# A nanobody against ribosomal protein uL22

The target was the bacterial large ribosomal subunit protein uL22.

Target sequence: MEAVAVARYVRMSPRKLRLVADEIRGYEVAEALDILKYTNKRAIEPIYKLIRSASANAQVKSEAVDTAKMYIKKILVDEGPILKRFRPRARGRAARIRKRTSHVTVVISD

Starting nanobody, numbered sequentially along its chain: QVQLQESGGGLVQAGGSLRLSCAASGSSIKNLRAGWYRQAPGKQREFVAISLKLGILYAGSVKGRFTISRDNAKNTVYLQMNSLEPEDTAVYYCNVMLEGEQYWGQGTQVTVSA

In silico complex, binder last:
Amino acid sequence: MEAVAVARYVRMSPRKLRLVADEIRGYEVAEALDILKYTNKRAIEPIYKLIRSASANAQVKSEAVDTAKMYIKKILVDEGPILKRFRPRARGRAARIRKRTSHVTVVISD
Amino acid sequence: QVQLQESGGGLVQAGGSLRLSCAASGSSIKNLRAGWYRQAPGKQREFVAISLKLGILYAGSVKGRFTISRDNAKNTVYLQMNSLEPEDTAVYYCNVMLEGEQYWGQGTQVTVSA
């Protein structure tokens, strides 16, 4: 059985998220969550929350499944829109900033 | 495919040290995610140390006492265990991730007596 969770418009670049995703792909859900807990990177939080969401979705589909023993079958990180923002400055000046976003998909399977 | 064989376990007194080895064959473990796990009787398997591209991670209970390392020329992963405590008693397993699949050794028993 499989369960999916998706996070859209995550305000973090695909490169940063892929570094974390690549490290945990293939591990059991319980192991991946432990790895993420001990990793001190800002990029882990969206992925940590997403794996927990996929586990909850699996539990809704089947009461009998042990989600901790399911494994991370896929983590896909896609580019989202680039957010272009202006930051007001003194004397009417503005600076442009660009913020990359991402869409992340997690698939867990038994 | 890769085959893993752990060695170096045994009986040691509290405060002692052991070095575990995990010899790999069939594939190079260079640049692979590799780690050590342990399972005490009646408990679930828990992670001990993992060597990732992002860095080396240790479980809180072993940080400062255990050190993971590897020798790519010998295709071997090591776990140096210092200041051993009776709670470290478990079967220790080596693990690598190859092409999206985890591979495990047979395990080596470590017993720490008071």

All structures and binding changes described here were predicted by computation, and none was observed in an experiment.

## CDR2 and the surface around target Glu23

The first design combined I50V and K53N in the binder's CDR2. Ile50 had rested against target Ile35, and Lys53 had hydrogen-bonded through its backbone to target Glu23. The pair was predicted to improve binding, and the design became the template, the best so far and the basis for further replacements. Val50 only grazed Ile35, while Asn53 kept the backbone bond and added a hydrogen bond and close contact with Glu23. Binder Trp104 also met target Glu31. This design alone could not show which replacement mattered.

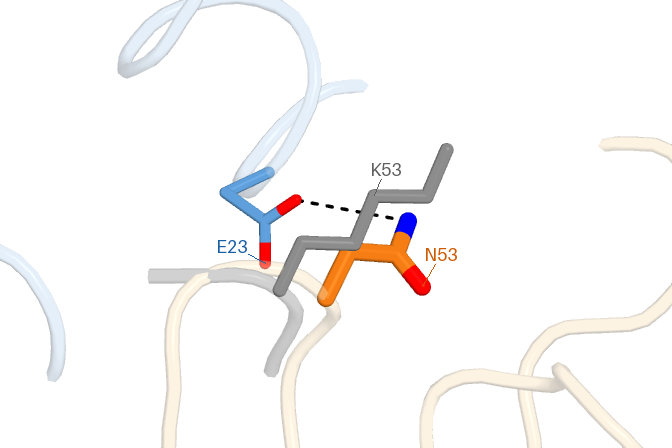
K53N beside target Glu23, with the old side chain in gray, the new one in orange and the target in blue. Only one of the repeated predictions is pictured each time, with dashes for its possible hydrogen bonds; the description keeps to bonds found in a majority of the models.

N53K reversed one of those replacements, removing the asparagine side chain that bonded to target Glu23. Predicted binding was about the same, and the template kept Asn53. Lysine retained only the backbone bond, so the asparagine's extra contacts seemed to be worth little, and the earlier gain probably came mainly from Val50.

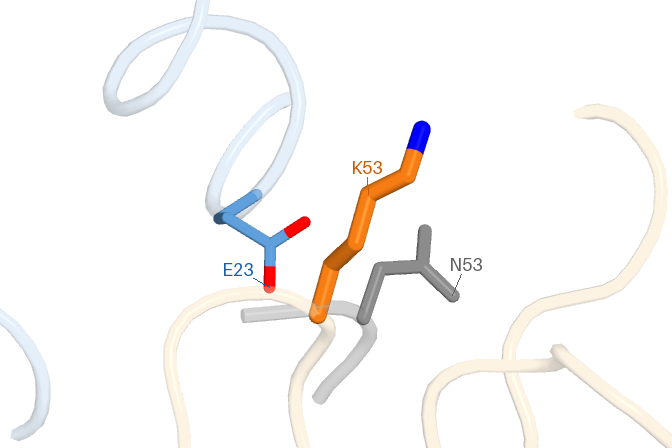
N53K shown with target Glu23.

L54K replaced a leucine that lay against target Leu19 and Glu23 and made a backbone hydrogen bond to the latter. This design was expected to be a far weaker binder and was dropped. It could not be placed reliably on the target, leaving its contacts unknown. A positive charge may have been poorly suited to a site near the target's nonpolar Leu19 and positive Lys41.

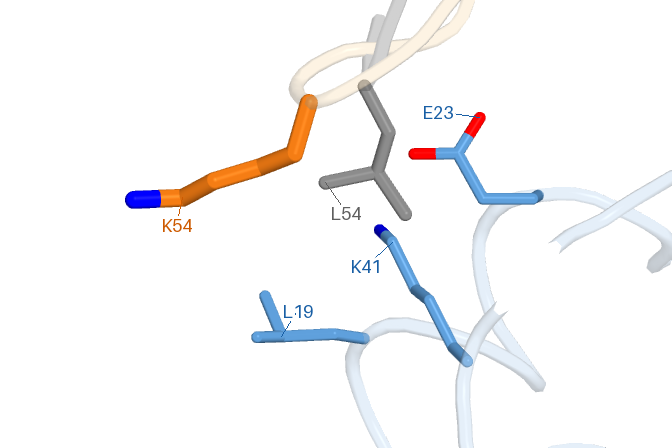
L54K with target Leu19, Glu23 and Lys41.

In L52R, arginine took the place of another leucine in contact with target Glu23. The replacement was predicted to impair binding severely, so Leu52 stayed. No dependable bound structure emerged. Arginine can pair with glutamate, but here its length and charge probably did not fit the space that leucine had occupied.

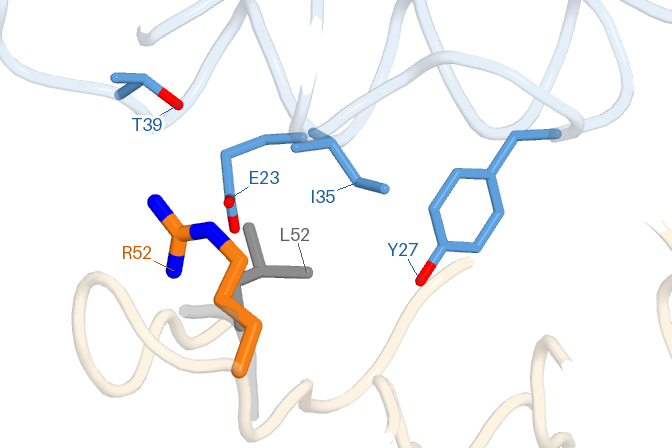
L52R laid onto the template's pose, with target Glu23, Tyr27, Ile35 and Thr39.

L54M exchanged the leucine touching target Leu19 and Glu23 for a more flexible nonpolar residue. Binding was predicted to be essentially unchanged, and the template kept leucine. Met54 still touched Glu23 but traded Leu19 and the backbone bond for contacts with target Thr39 and Lys41. The site apparently accepted an uncharged side chain in more than one arrangement.

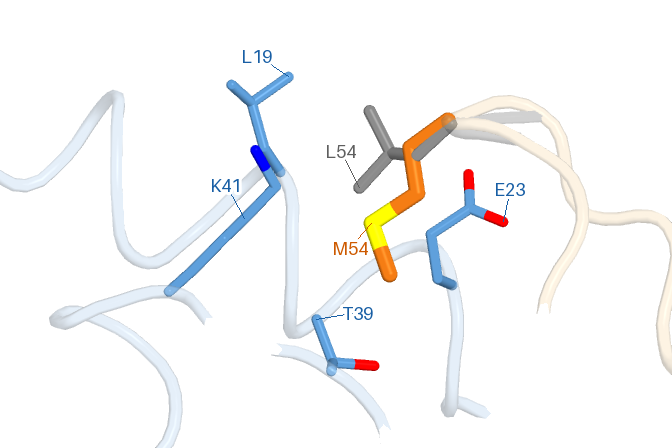
L54M among target Leu19, Glu23, Thr39 and Lys41.

## CDR2, CDR3 and the target's tyrosines

A59I enlarged a binder alanine that sat against target Tyr38. The design was expected to be a stronger binder, and Ile59 joined the template. The isoleucine touched the same tyrosine and found no new partner. Its larger hydrocarbon surface probably covered more of the aromatic ring.

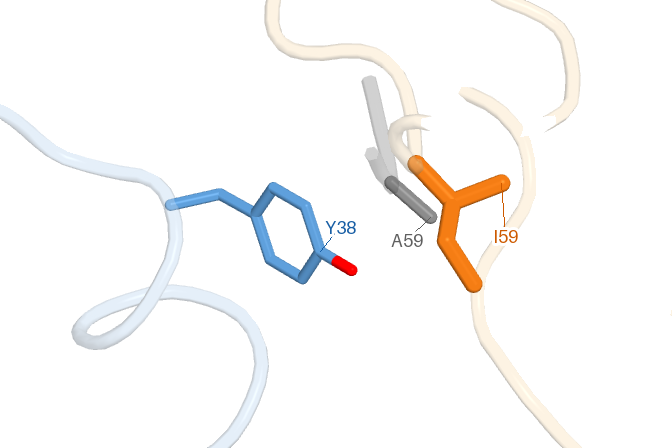
A59I next to target Tyr38.

In CDR3, M97F replaced a methionine lying across target Gly26 and Tyr27. This was predicted to impair binding and was not kept. Phe97 touched both residues, and binder Leu57 gained contact with target Thr39. However, binder Arg33 lost its hydrogen bond to the backbone of target Asp22, and binder Gln102 lost contact with Tyr27. The rigid ring may have held its own place at its neighbors' expense.

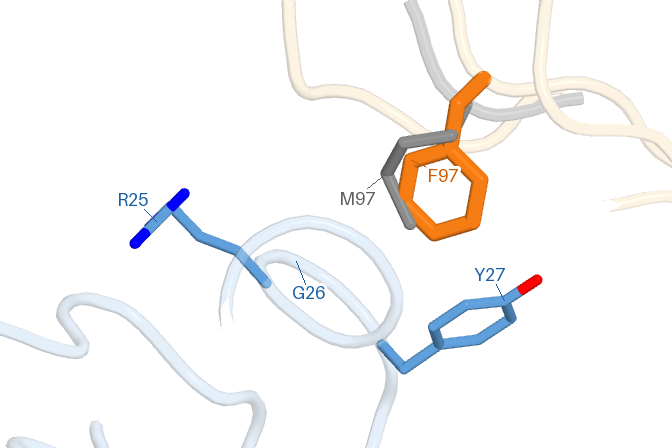
M97F with target Arg25, Gly26 and Tyr27.

L52R and N53K were then combined, altering the leucine that touched target Glu23 and the asparagine that bonded to it. A much weaker binder was expected, and neither replacement was retained. The complex could not be modelled with confidence. Since L52R alone had been similarly damaging and N53K alone about neutral, arginine was the likely cause.

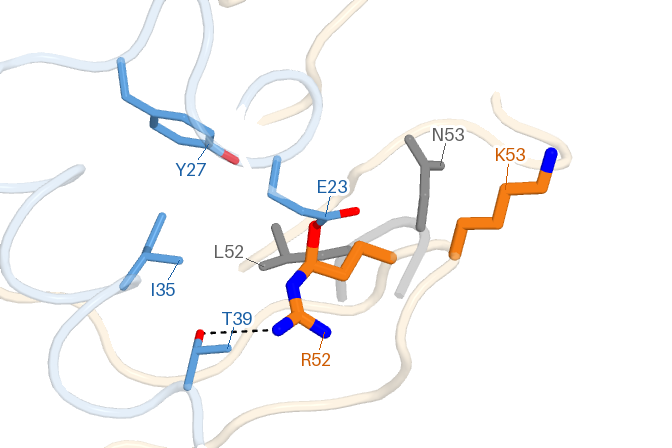
L52R and N53K with target Glu23, Tyr27, Ile35 and Thr39.

Y58W put a larger ring in place of a binder tyrosine that only brushed target Tyr38. It was predicted to impair binding, and Tyr58 remained. Trp58 was just as peripheral, while binder Leu57 gained contact with target Ile35. These contacts did not explain the loss.

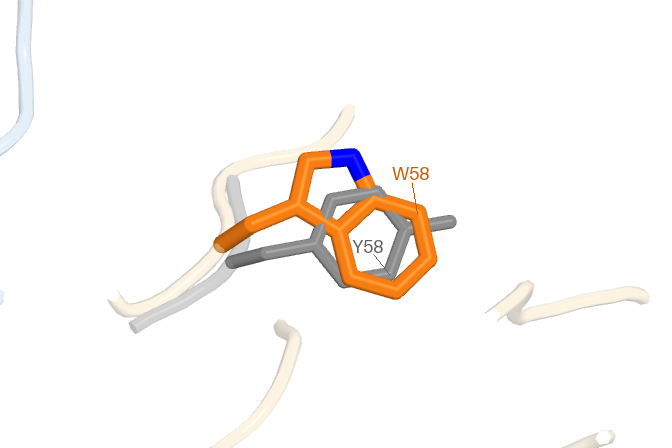
Y58W, with no target residue close enough to be drawn.

The next design paired L54M with N95L. Leu54 had engaged target Leu19 and Glu23, whereas Asn95 had scarcely reached target Tyr27. Together the replacements were predicted to impair binding greatly, and the template was unchanged. No reliable arrangement of the complex was found. Methionine had been tolerated in an earlier template, so suspicion fell on Leu95 or on the combination. The polar asparagine may have helped to support the base of CDR3.

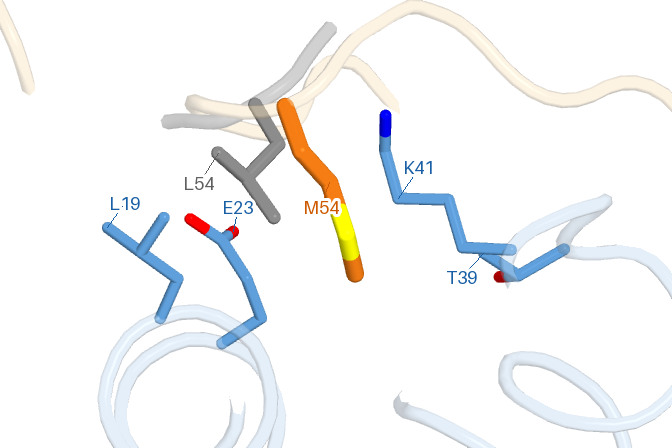
The L54M replacement with target Leu19, Glu23, Thr39 and Lys41.

L57V shortened a leucine that made only glancing contact with target Ile35, Tyr38 and Thr39. The replacement was predicted to improve binding and was carried forward. Val57 settled against Tyr38, binder Val50 closed on Ile35, and binder Leu54 reached target Val20. The compact valine seemed to let this whole stretch of CDR2 sit more snugly.

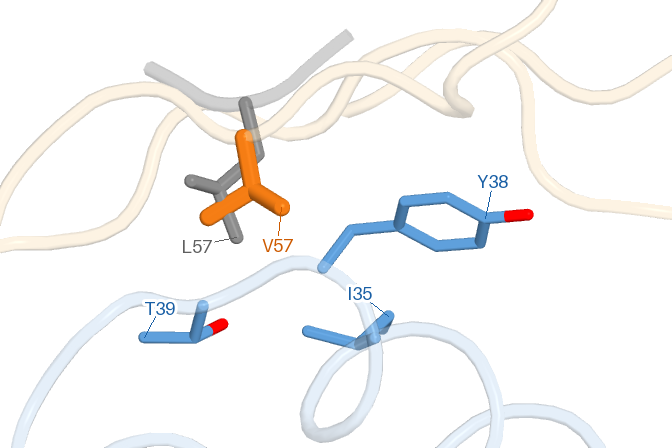
L57V beside target Ile35, Tyr38 and Thr39.

Y58D and M97F together replaced the tyrosine at the fringe of target Tyr38 and the methionine over target Gly26 and Tyr27. The design was expected to be a weaker binder and was set aside. Asp58 remained marginal and Phe97 kept the methionine's partners, but binder Arg33 again lost its bond to target Asp22, and binder Gln102 its contact with Tyr27. The pattern matched M97F alone, suggesting that phenylalanine could account for the loss and leaving the effect of aspartate uncertain.

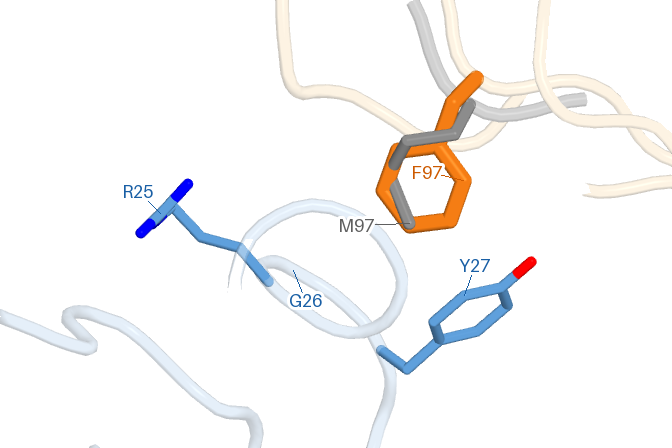
The M97F replacement beside target Arg25, Gly26 and Tyr27.

## The target's helix and loop from Leu19 to Tyr27

L54G and Y58P came together. Leu54 by now touched target Leu19, Val20, Glu23 and Lys41, while Tyr58 still only skimmed target Tyr38. The pair was predicted to impair binding severely and was discarded. There was no trustworthy bound structure to inspect. Glycine removes a side chain and loosens the backbone, whereas proline constrains it, so either could have distorted CDR2.

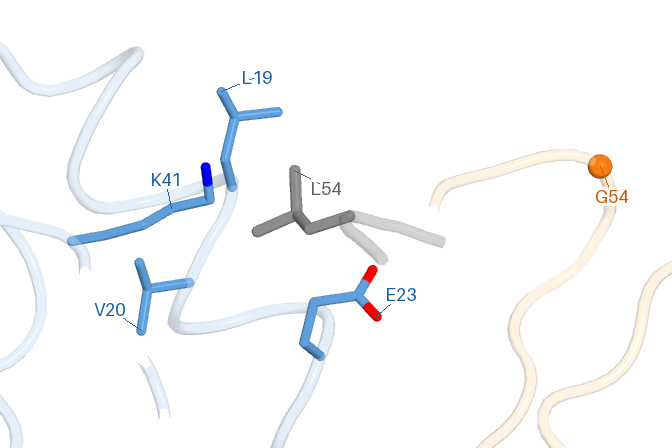
L54G laid onto the template's pose, with target Leu19, Val20, Glu23 and Lys41.

M97I introduced a branched side chain where methionine spanned target Gly26 and Tyr27. A weaker binder was expected, so Met97 stayed. Ile97 touched Tyr27 but no longer Gly26. Taken with the phenylalanine result, this suggested that the target loop suited a slender, flexible chain and that hydrophobicity alone was insufficient.

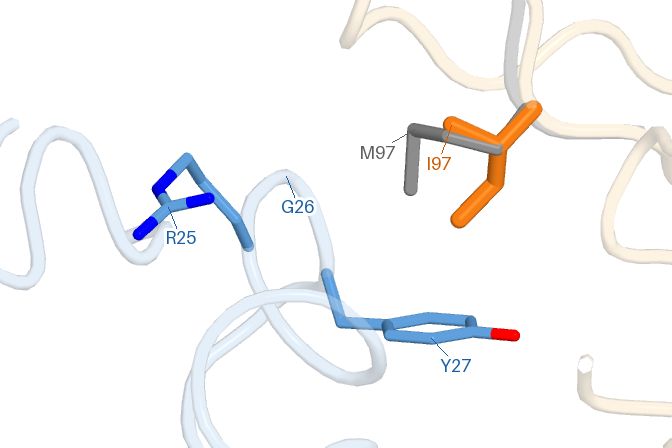
M97I with target Arg25, Gly26 and Tyr27.

L54H placed an imidazole ring where leucine contacted target Leu19, Val20, Glu23 and Lys41. It was predicted to improve binding, and His54 entered the template. Histidine gave up those close contacts and made a backbone hydrogen bond to Glu23, as leucine had in earlier templates, while binder Leu52 gained contact with target Tyr27. Being mostly uncharged, unlike lysine, histidine may have suited the site while helping the loop to settle, although the contacts explained the gain only in part.

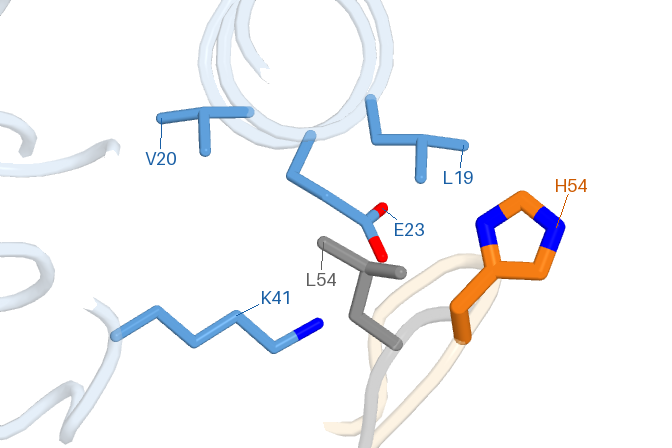
L54H among target Leu19, Val20, Glu23 and Lys41.

## The Ile35 patch and the backbone near target Arg25

V50W put the largest aromatic side chain in place of the valine resting on target Ile35. The design was expected to be a far weaker binder, and Val50 was retained. Its position on the target could not be established. With valine apparently preferred even to isoleucine, tryptophan was probably much too large for this space.

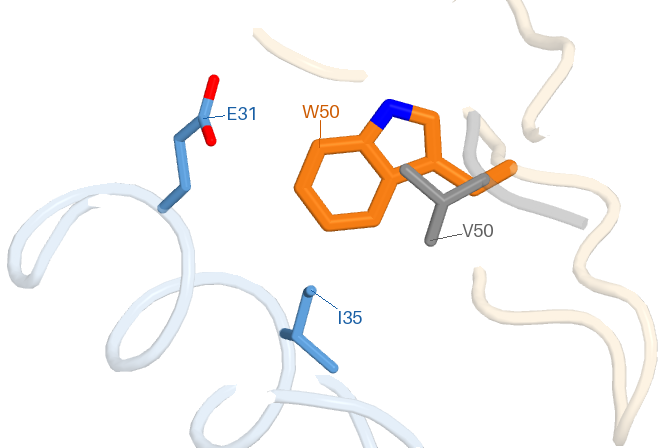
V50W with target Glu31 and Ile35.

R33K in CDR1 was combined with G100L in CDR3. Arg33 had hydrogen-bonded to the backbone of target Asp22, Glu23 and Arg25 and leaned on Glu23 and Tyr27, while Gly100 had hardly met target Gly26. Little change in binding was predicted, and neither replacement was adopted. Lys33 reproduced the arginine's contacts, and Leu100 lay against Arg25. Either cationic side chain seemed able to donate hydrogen bonds to the backbone carbonyls, though opposing effects of the two replacements could not be excluded.

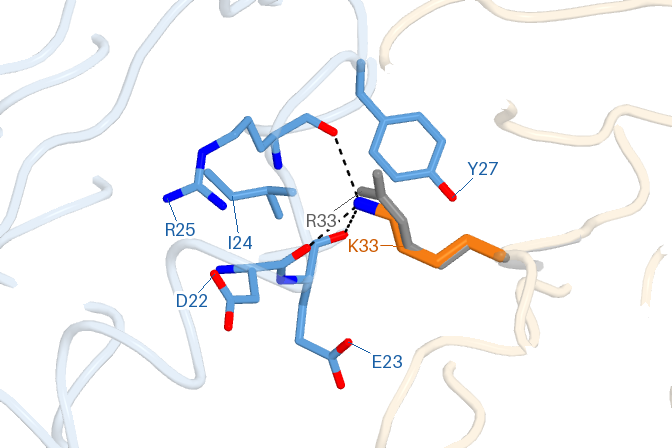
R33K with target Asp22, Glu23, Ile24, Arg25 and Tyr27.

V57L restored leucine in place of the valine touching target Tyr38. The reversal was predicted to impair binding, so Val57 stayed. Leu57 again made only faint contact with target Ile35, Tyr38 and Thr39, and binder Val50 lost its close contact with Ile35, although binder Gln102 gained a hydrogen bond to the backbone of target Glu28. This supported the inference that a shorter residue at position 57 allowed a closer fit nearby.

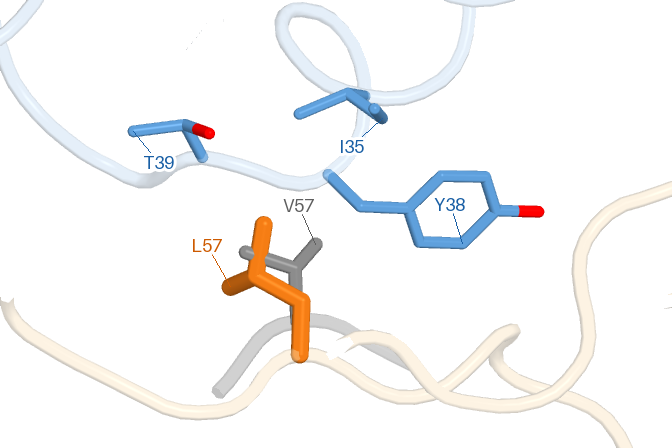
V57L beside target Ile35, Tyr38 and Thr39.

## The whole interface

The best design carried I50V, K53N, L54H, L57V and A59I. It was expected to be a far stronger binder than the starting nanobody, and its interface was modelled with confidence.

Final sequence: QVQLQESGGGLVQAGGSLRLSCAASGSSIKNLRAGWYRQAPGKQREFVAVSLNHGIVYIGSVKGRFTISRDNAKNTVYLQMNSLEPEDTAVYYCNVMLEGEQYWGQGTQVTVSA

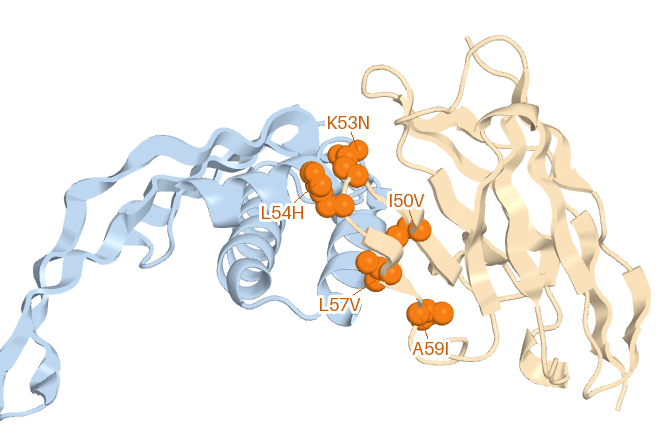
The final complex, with the target in pale blue, the binder in pale orange and the side chains that differ from the start as orange spheres.

The predictions favored closely sized nonpolar residues over target Ile35 and Tyr38: compact valines at binder positions 50 and 57 and a larger isoleucine at 59, alongside framework Phe47. Around target Glu23 they favored leucine at 52 and backbone hydrogen bonds from 53 and 54. Position 53 accepted asparagine or lysine, while 54 did best with histidine and tolerated leucine or methionine.

Toward the target loop containing Gly26 and Tyr27, the favored binder had flexible methionine at 97 and a cationic hydrogen-bond donor at 33. Binder Arg45 formed salt bridges with target Glu28 and Glu31, and binder Tyr37 and Gln102 also engaged Glu31, but these positions were never varied.

The predictions argued against extra bulk at binder position 50, arginine at 52, lysine at 54, leucine at 57, tryptophan at 58, and aromatic or branched residues at 97. Glycine at 54, proline or aspartate at 58 and leucine at 95 appeared only in unfavorable pairs, so the case against each was less certain.